# Fitting a minibinder to a putative pre-16S rRNA nuclease

How can a small helical protein cover a surface that mixes nonpolar side chains with amides and charged groups? Burying the nonpolar parts is generally favorable, but a polar group that loses its water needs a new partner. This is the problem posed by a site on the putative pre-16S rRNA nuclease from Actinomycetota, where helices lie beside a strand and a loop.

Target sequence: MNRGRRLGIDVGAVRVGVAICDPDGVLATPLLTVRRDVDGGADLRAIAGLVAEHDAVGVVVGLPRTLAGREGLAAEAARGFADALSGVLDVPVELSDERLTTVVATRQLRERGVKGRKQRAVVDQAAAVAILQGWLDARRLG

Starting binder, 64 residues: DVERFALYLDFLVEFYVARGRLFEYLERYLKEQYDKYGVKNPEYREVAEKALEKFRRLKAEALQ

Predicted starting complex, target first:
Amino acid sequence: MNRGRRLGIDVGAVRVGVAICDPDGVLATPLLTVRRDVDGGADLRAIAGLVAEHDAVGVVVGLPRTLAGREGLAAEAARGFADALSGVLDVPVELSDERLTTVVATRQLRERGVKGRKQRAVVDQAAAVAILQGWLDARRLG
Amino acid sequence: DVERFALYLDFLVEFYVARGRLFEYLERYLKEQYDKYGVKNPEYREVAEKALEKFRRLKAEALQ
Repeated sequence: MNRGRRLGIDVGAVRVGVAICDPDGVLATPLLTVRRDVDGGADLRAIAGLVAEHDAVGVVVGLPRTLAGREGLAAEAARGFADALSGVLDVPVELSDERLTTVVATRQLRERGVKGRKQRAVVDQAAAVAILQGWLDARRLG
Repeated sequence: DVERFALYLDFLVEFYVARGRLFEYLERYLKEQYDKYGVKNPEYREVAEKALEKFRRLKAEALQ
């Protein structure tokens, strides 16, 4: 049986939220937030370091729904990030469509009045948790 | 940072109780957070304890 931890990734314009699951692939939890570095690649290296540190067997990158304009750019950014990450990792990188429950979960945090830097980090990692957990749930059904 | 720790645990409790699954795994995770951080720091201990209390309350409400 192929067991192991996986990382979940929420790609934002400024920050990348990271989640991780247990070796049995059951429960996703927050890990950390890293800063985007489109030109320098420090974000990719940080994630590769997390993969090695935790012996991760795969990475799941969220693919946001597209609209004409900015939502289309978000999907392109997510695909570009996954492609670049796949180029520096020895483990599979998969895209996973975001679900409405991911949006609801992050809005719940905003409605509770979480402020500033702490709010942004929590929201990023909450989105990554929802992405990874959604992927894990689908595998359990398949 | 204890405030961020509290926000993460509160999110996880609400997120997973709303989904109605994985209660045993979430409880184990919360206990692990207590053991990892709460043993060394009373503020983290209190946060972990409150998260477990909230989890058990919401779980009981969801199972009724």

All structures and outcomes here are computed rather than measured, so read every effect on binding as a prediction. Each trial alters the baseline, meaning the best design so far, and is compared with it.

## 1. F11L

Phe11, in the binder's first helix, packs against target Leu109, Ala126 and Val129. What does F11L do?

It is predicted to diminish binding sharply. The binder no longer has a reliable modeled position, so its new contacts are unknown. Leucine may be too small to cover this nonpolar patch as the ring does.

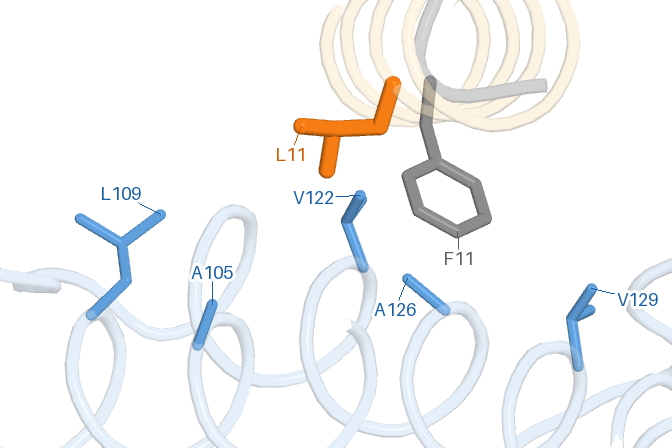
F11L near target Leu109, Ala126 and Val129, with the old side chain gray, the new one orange and target residues blue. Here and below, any dashes link polar atoms that lie close in one sampled model; the description keeps to bonds found in a majority of the models.

## 2. L12I

Binder Leu12 rests on Thr29 and Pro30 of the target's strand. How does the isomeric change L12I fare?

The design ranks far lower. Ile12 keeps Pro30 but loses Thr29. Branching nearer the backbone may suit this helix position poorly, since one lost contact hardly explains so large an effect.

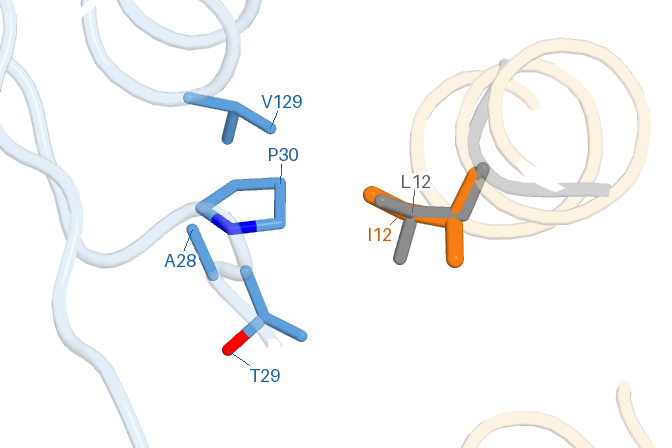
L12I beside target Thr29 and Pro30.

## 3. Y16M and R21Q

Binder Tyr16 touches target Leu27 and Gln133, hydrogen-bonding to Gln133 and the Ala28 backbone. Binder Arg21, in a loop, forms a salt bridge with target Asp137 near the like-charged Arg140. What follows from Y16M with R21Q?

The pair is computed to be strongly unfavorable, and no dependable complex emerges. Methionine lacks the hydroxyl and glutamine the charge, so either loss could be responsible.

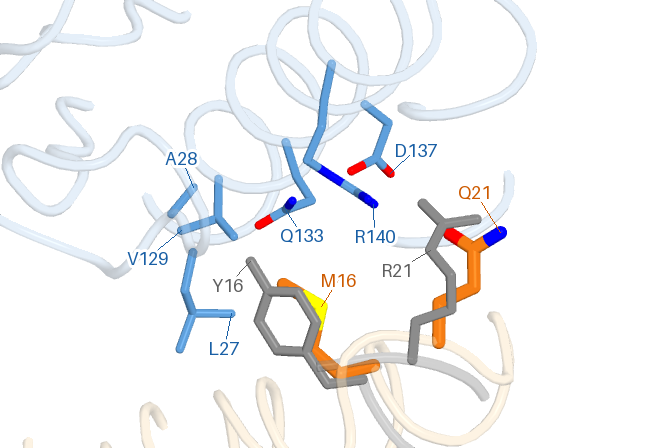
Y16M and R21Q with target Leu27, Ala28, Gln133, Asp137 and Arg140.

## 4. Y16A

What if Y16A alone removes the binder ring that reaches target Leu27, Ala28 and Gln133?

Predicted binding falls steeply, and the binder's placement is uncertain. This isolates Tyr16 as important, probably because it ties the target's strand and helix together through packing and hydrogen bonds.

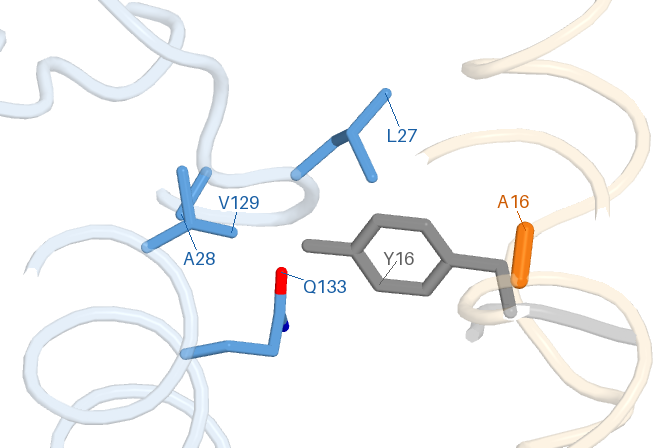
Y16A facing target Leu27, Ala28 and Gln133.

## 5. F15W and R19G

In the binder's first helix, Phe15 lies against target Val129, Ala130 and Gln133, while Arg19 pairs with target Asp137. How do F15W and R19G perform together?

They rank far lower, with no trustworthy bound arrangement. Tryptophan may crowd the site, while glycine removes a charge and tends to destabilize helices. Their effects cannot be separated.

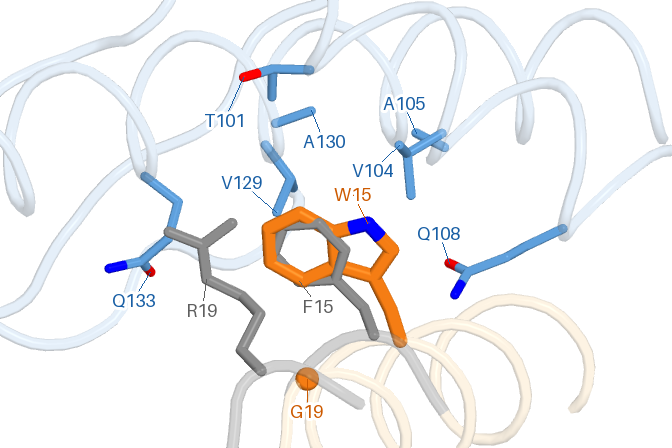
F15W and R19G with target residues including Val129, Ala130 and Gln133.

## 6. Y8Q and R19K

Binder Tyr8 contacts target Pro30, Val122 and Gln125, hydrogen-bonding to the last, and binder Arg19 bridges to target Asp137. What comes of Y8Q with R19K?

The pair is predicted to boost binding, and both changes enter the baseline. Gln8 retains Pro30, Val122 and the hydrogen bond, while Lys19 keeps the salt bridge and adds packing on target Gln133. Binder Arg4 also reaches Val122. Either a slimmer residue at 8 or the extra packing at 19 could account for the gain.

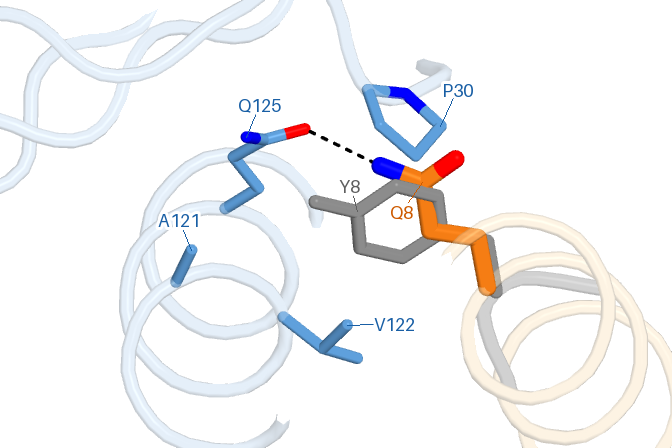
Y8Q among target Pro30, Val122 and Gln125.

## 7. L22H

Leu22, in the binder's loop, touches target Leu27. What is the effect of L22H?

It is computed to be favorable and is carried forward. His22 packs against target Val26 and hydrogen-bonds to Gln133 and Asp137, while binder Tyr25 gains contacts with target Asp22 and Asp24. Histidine likely helps by satisfying polar groups that leucine cannot.

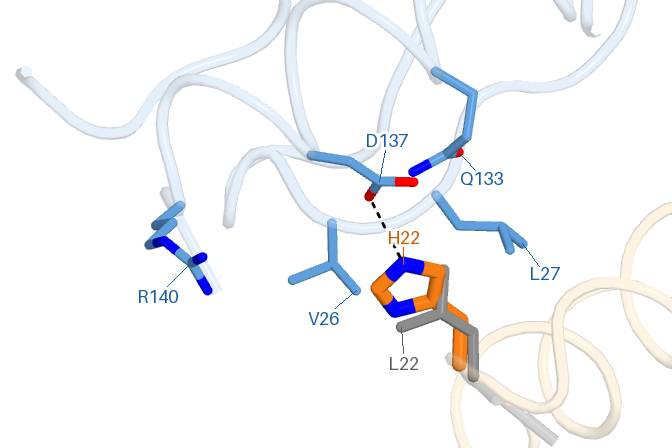
L22H near target Val26, Leu27, Gln133 and Asp137.

## 8. R21Y and H22R

Binder Arg21 pairs with target Asp137, and binder His22 contacts target Val26, Gln133 and Asp137. How does the loop respond to R21Y with H22R?

This design ranks far below the baseline. Tyr21 hydrogen-bonds to Asp137, while Arg22 takes over the salt bridge, bonds to the Val26 backbone and packs broadly. Some packing shifts elsewhere, but the contacts do not readily explain the drop.

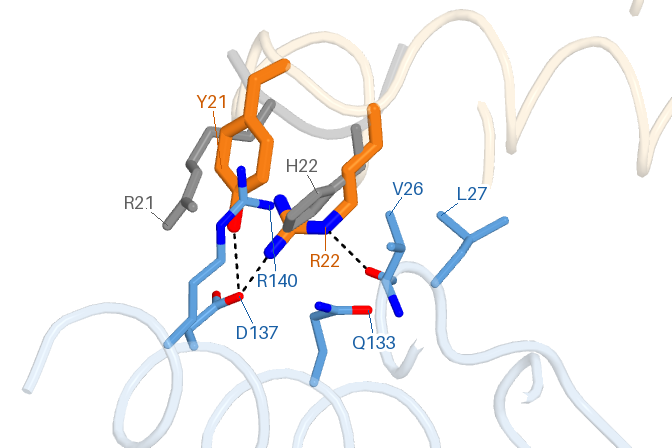
H22R and R21Y with target Val26, Leu27, Gln133 and Asp137.

## 9. Y25A

Tyr25, in the binder's second helix, covers target Asp22, Asp24, Val26 and Leu27 and hydrogen-bonds to Asp24. What does Y25A do?

Predicted binding is essentially unchanged, and the baseline stays. Ala25 touches only Leu27. Perhaps the ring's contacts merely repay the cost of displacing water from the aspartates.

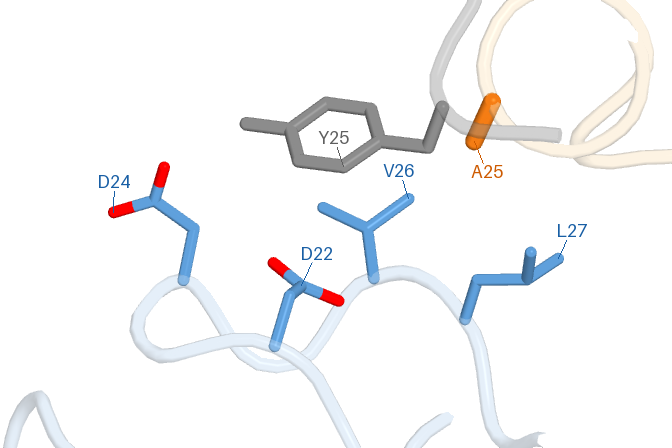
Y25A beside target Asp22, Asp24, Val26 and Leu27.

## 10. Y16H and K31R

Binder Tyr16 hydrogen-bonds to target Ala28 and Gln133, whereas Lys31, in the binder's second helix, has no lasting target contact. Where does Y16H with K31R rank?

It ranks lower. His16 preserves the packing and the Ala28 bond but loses the bond to Gln133, and Arg31 finds no steady partner. The missing bond is a plausible cause, though this pair does not isolate it.

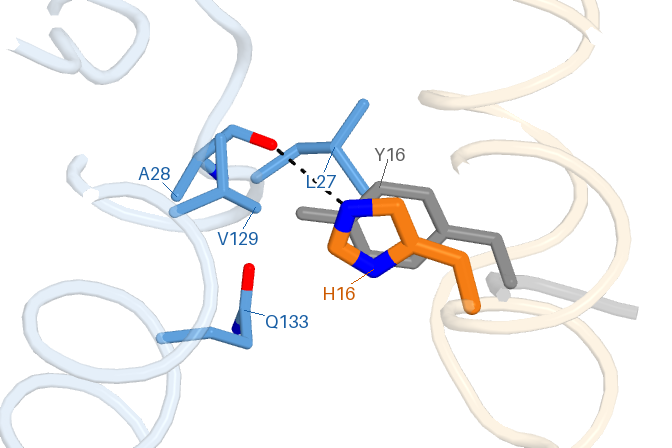
Y16H near target Leu27, Ala28 and Gln133.

## 11. Y16T and Y29F

Binder Tyr16 spans target Leu27, Ala28 and Gln133, and Tyr29, in the binder's second helix, rests on target Leu27 and Thr29. What results from Y16T with Y29F?

The combination is computed to be unfavorable. Thr16 only grazes Leu27, and Phe29 keeps just Thr29. Threonine seems too short to put its hydroxyl where tyrosine does, although Y29F may also contribute.

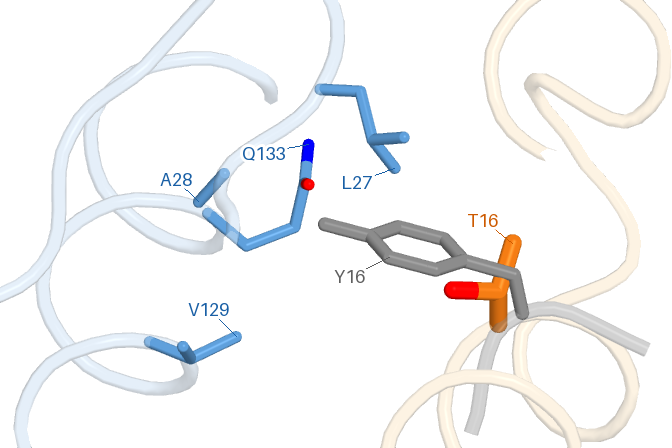
Y16T facing target Leu27, Ala28 and Gln133.

## 12. R4I and Y25A

Arg4, early in the binder's first helix, touches target Val122, and binder Tyr25 still covers target Asp22, Asp24, Val26 and Leu27. What happens when R4I accompanies Y25A?

Together they are predicted to boost binding, and both join the baseline. Ile4 packs against target Lys118, as binder Asp1 and Glu3 now do, while Ala25 keeps Leu27. Because Y25A alone is neutral, R4I is the likely driver, perhaps by seating the helix end against the lysine's hydrocarbon stem.

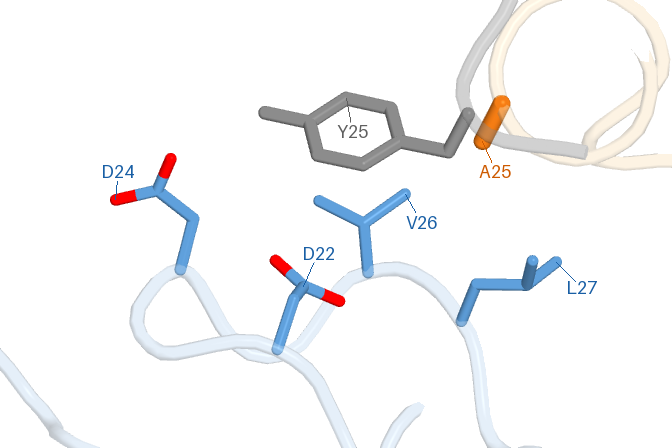
Y25A with target Asp22, Asp24, Val26 and Leu27.

## 13. L7F and L26E

Binder Leu7 packs against target Gln119 and Val122, while Leu26, in the binder's second helix, just brushes target Leu27. How do L7F and L26E fare?

They are computed to be highly unfavorable. Phe7 meets target Val122 and Val123, Glu26 remains marginal, and binder Asp1 and Glu3 lose contacts with target Lys118. The ring may displace the helix end, or the new charge may disturb the binder's fold.

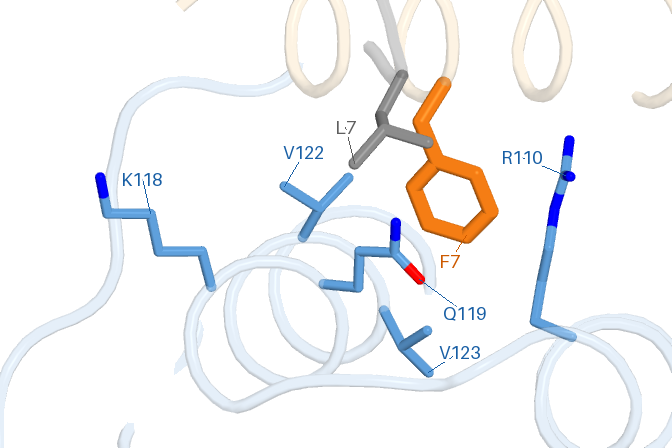
L7F among target Lys118, Gln119, Val122 and Val123.

## 14. E3Y and H22F

Binder Glu3 forms a salt bridge with target Lys118, and binder His22 hydrogen-bonds to target Gln133 and Asp137. What do E3Y and H22F bring?

They are predicted to diminish binding greatly. Tyr3 lies against target Gln119, and Phe22 against target Val26, Leu27 and Arg140. The new packing apparently cannot replace the polar interactions, though each change's share is unknown.

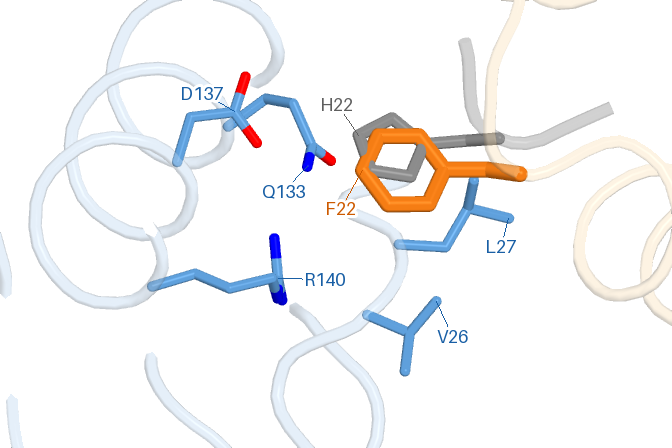
H22F near target Val26, Leu27, Gln133, Asp137 and Arg140.

## 15. Y16H

Binder Tyr16 still hydrogen-bonds to target Ala28 and Gln133. What does Y16H do by itself on the present baseline?

The design ranks far lower. His16 again keeps the packing and the backbone bond but loses the Gln133 bond, and binder Glu3 parts from target Lys118. This suggests that the reach of tyrosine's hydroxyl matters.

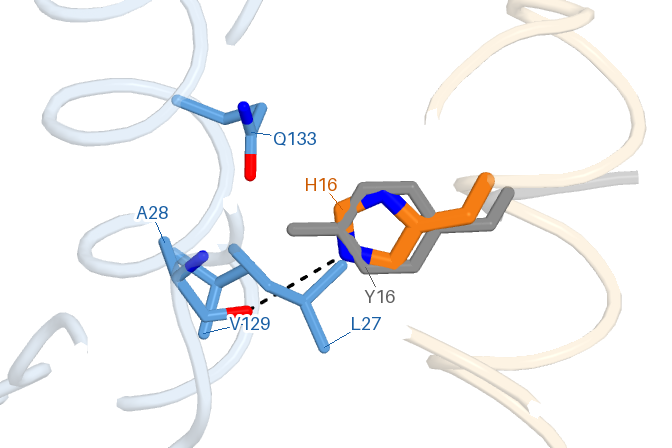
Y16H with target Leu27, Ala28, Val129 and Gln133.

## 16. Y29W

Binder Tyr29 sits on target Leu27 and Thr29. How does Y29W compare?

It ranks about level and is not adopted. Trp29 touches the same residues, so the larger ring seems to add little. A new salt bridge between binder Glu14 and target Arg112 brings no evident net gain.

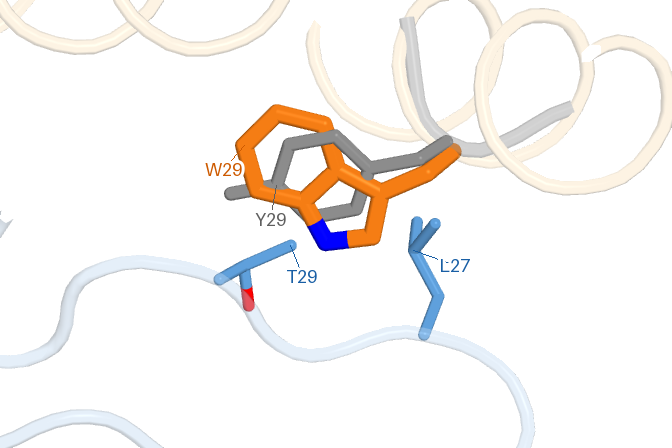
Y29W beside target Leu27 and Thr29.

## 17. L12A and Y29W

Binder Leu12 touches target Thr29 and Pro30, and binder Tyr29 touches target Leu27 and Thr29. What if L12A is combined with Y29W?

Predicted binding holds steady, and the baseline stands. Ala12 has no stable target contact, but Trp29 now reaches Pro30 and hydrogen-bonds to Thr29, while binder Gln8 bonds to the backbone of target Leu31. Tryptophan may compensate by filling space that leucine vacates.

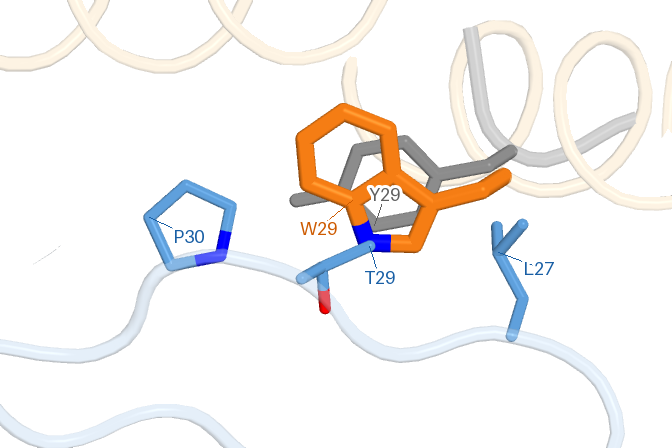
Y29W with target Leu27, Thr29 and Pro30.

## 18. Q8V and F11Y

Binder Gln8 touches target Pro30 and Val122 and hydrogen-bonds to Gln125. Binder Phe11 now contacts target Thr106, Arg110, Ala126 and Val129. What follows from Q8V with F11Y?

The pair is computed to be very unfavorable. Val8 keeps the packing without the hydrogen bond. Tyr11 trades Thr106 and Arg110 for target Ala105 and Leu109, and bonds to the Ala126 backbone. The cost could lie in abandoning Gln125 or in accommodating a hydroxyl on a largely nonpolar patch.

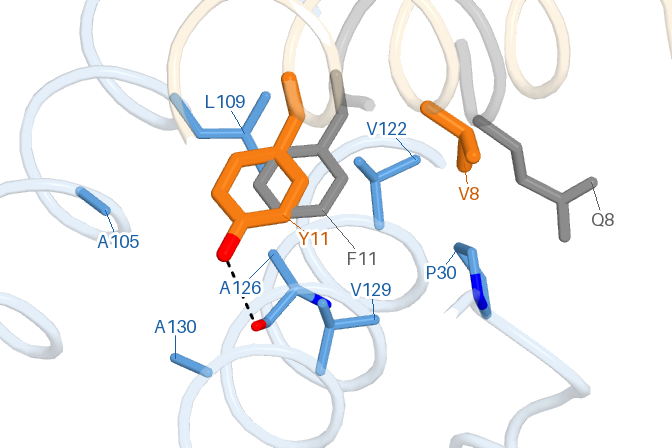
F11Y and Q8V among target Pro30, Ala105, Leu109, Val122, Ala126 and Val129.

## 19. Q8Y and Y29Q

Binder Gln8 contacts target Pro30, Val122 and Gln125, and binder Tyr29 lies on target Leu27 and Thr29. How does the reversion Q8Y fare alongside Y29Q?

It ranks far lower. Tyr8 bonds to Gln125 but loses Pro30, Gln29 keeps both partners, and binder Asp1 and Glu3 lose contacts with target Lys118. Bulk at 8 may shift the helix, or glutamine at 29 may pack less well than a ring.

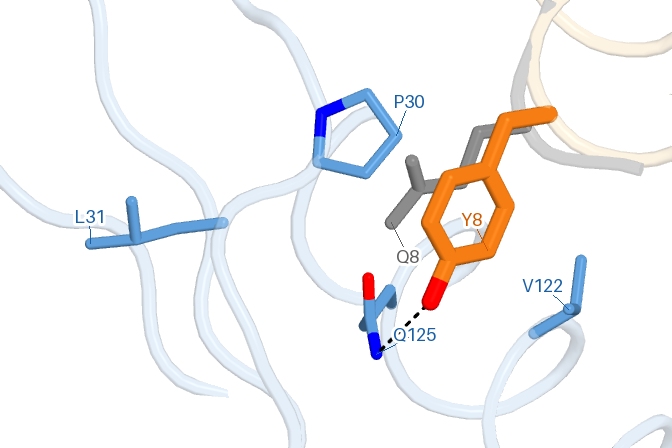
Q8Y near target Pro30, Leu31, Val122 and Gln125.

## What this target wants from a binder

The best design comes from trial 12 and carries R4I, Y8Q, R19K, L22H and Y25A. It ranks far higher than the start, and its interface is modeled with confidence.

Final sequence: DVEIFALQLDFLVEFYVAKGRHFEALERYLKEQYDKYGVKNPEYREVAEKALEKFRRLKAEALQ

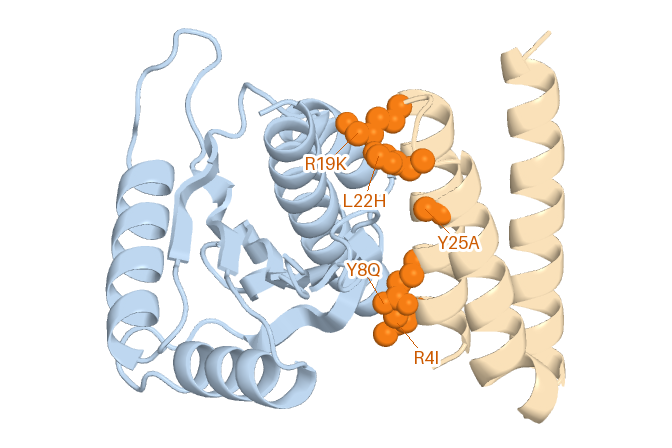
The final complex, with the target pale blue, the binder pale orange and side chains that differ from the start as orange spheres.

The predictions favor an interface carried by the binder's first helix. Phe11 and Phe15 cover the target surface around Ala126, Val129 and Ala130, while binder Leu7 meets target Val122. Binder Tyr16 has the clearest support: it bonds to both target Ala28 and Gln133, and every design replacing it ranks lower. Along the target's strand, the binder is well served by Leu12 and an aromatic residue at 29, with alanine at 12 tolerated alongside Trp29.

Around this core, the predictions favor matched polar partners. Binder His22 serves target Gln133 and Asp137, and on the weaker evidence of paired changes, binder Gln8 suits target Gln125, binder Lys19 suits Asp137, and binder Glu3 and Ile4 suit target Lys118. Binder position 25 needs no more than alanine.

They argue against leucine at binder position 11, isoleucine at 12 and shorter side chains at 16. Less certainly, they discourage extra bulk at 7, 8 or 15 and trading the loop's polar residues for larger or more hydrophobic ones, even when that adds contacts.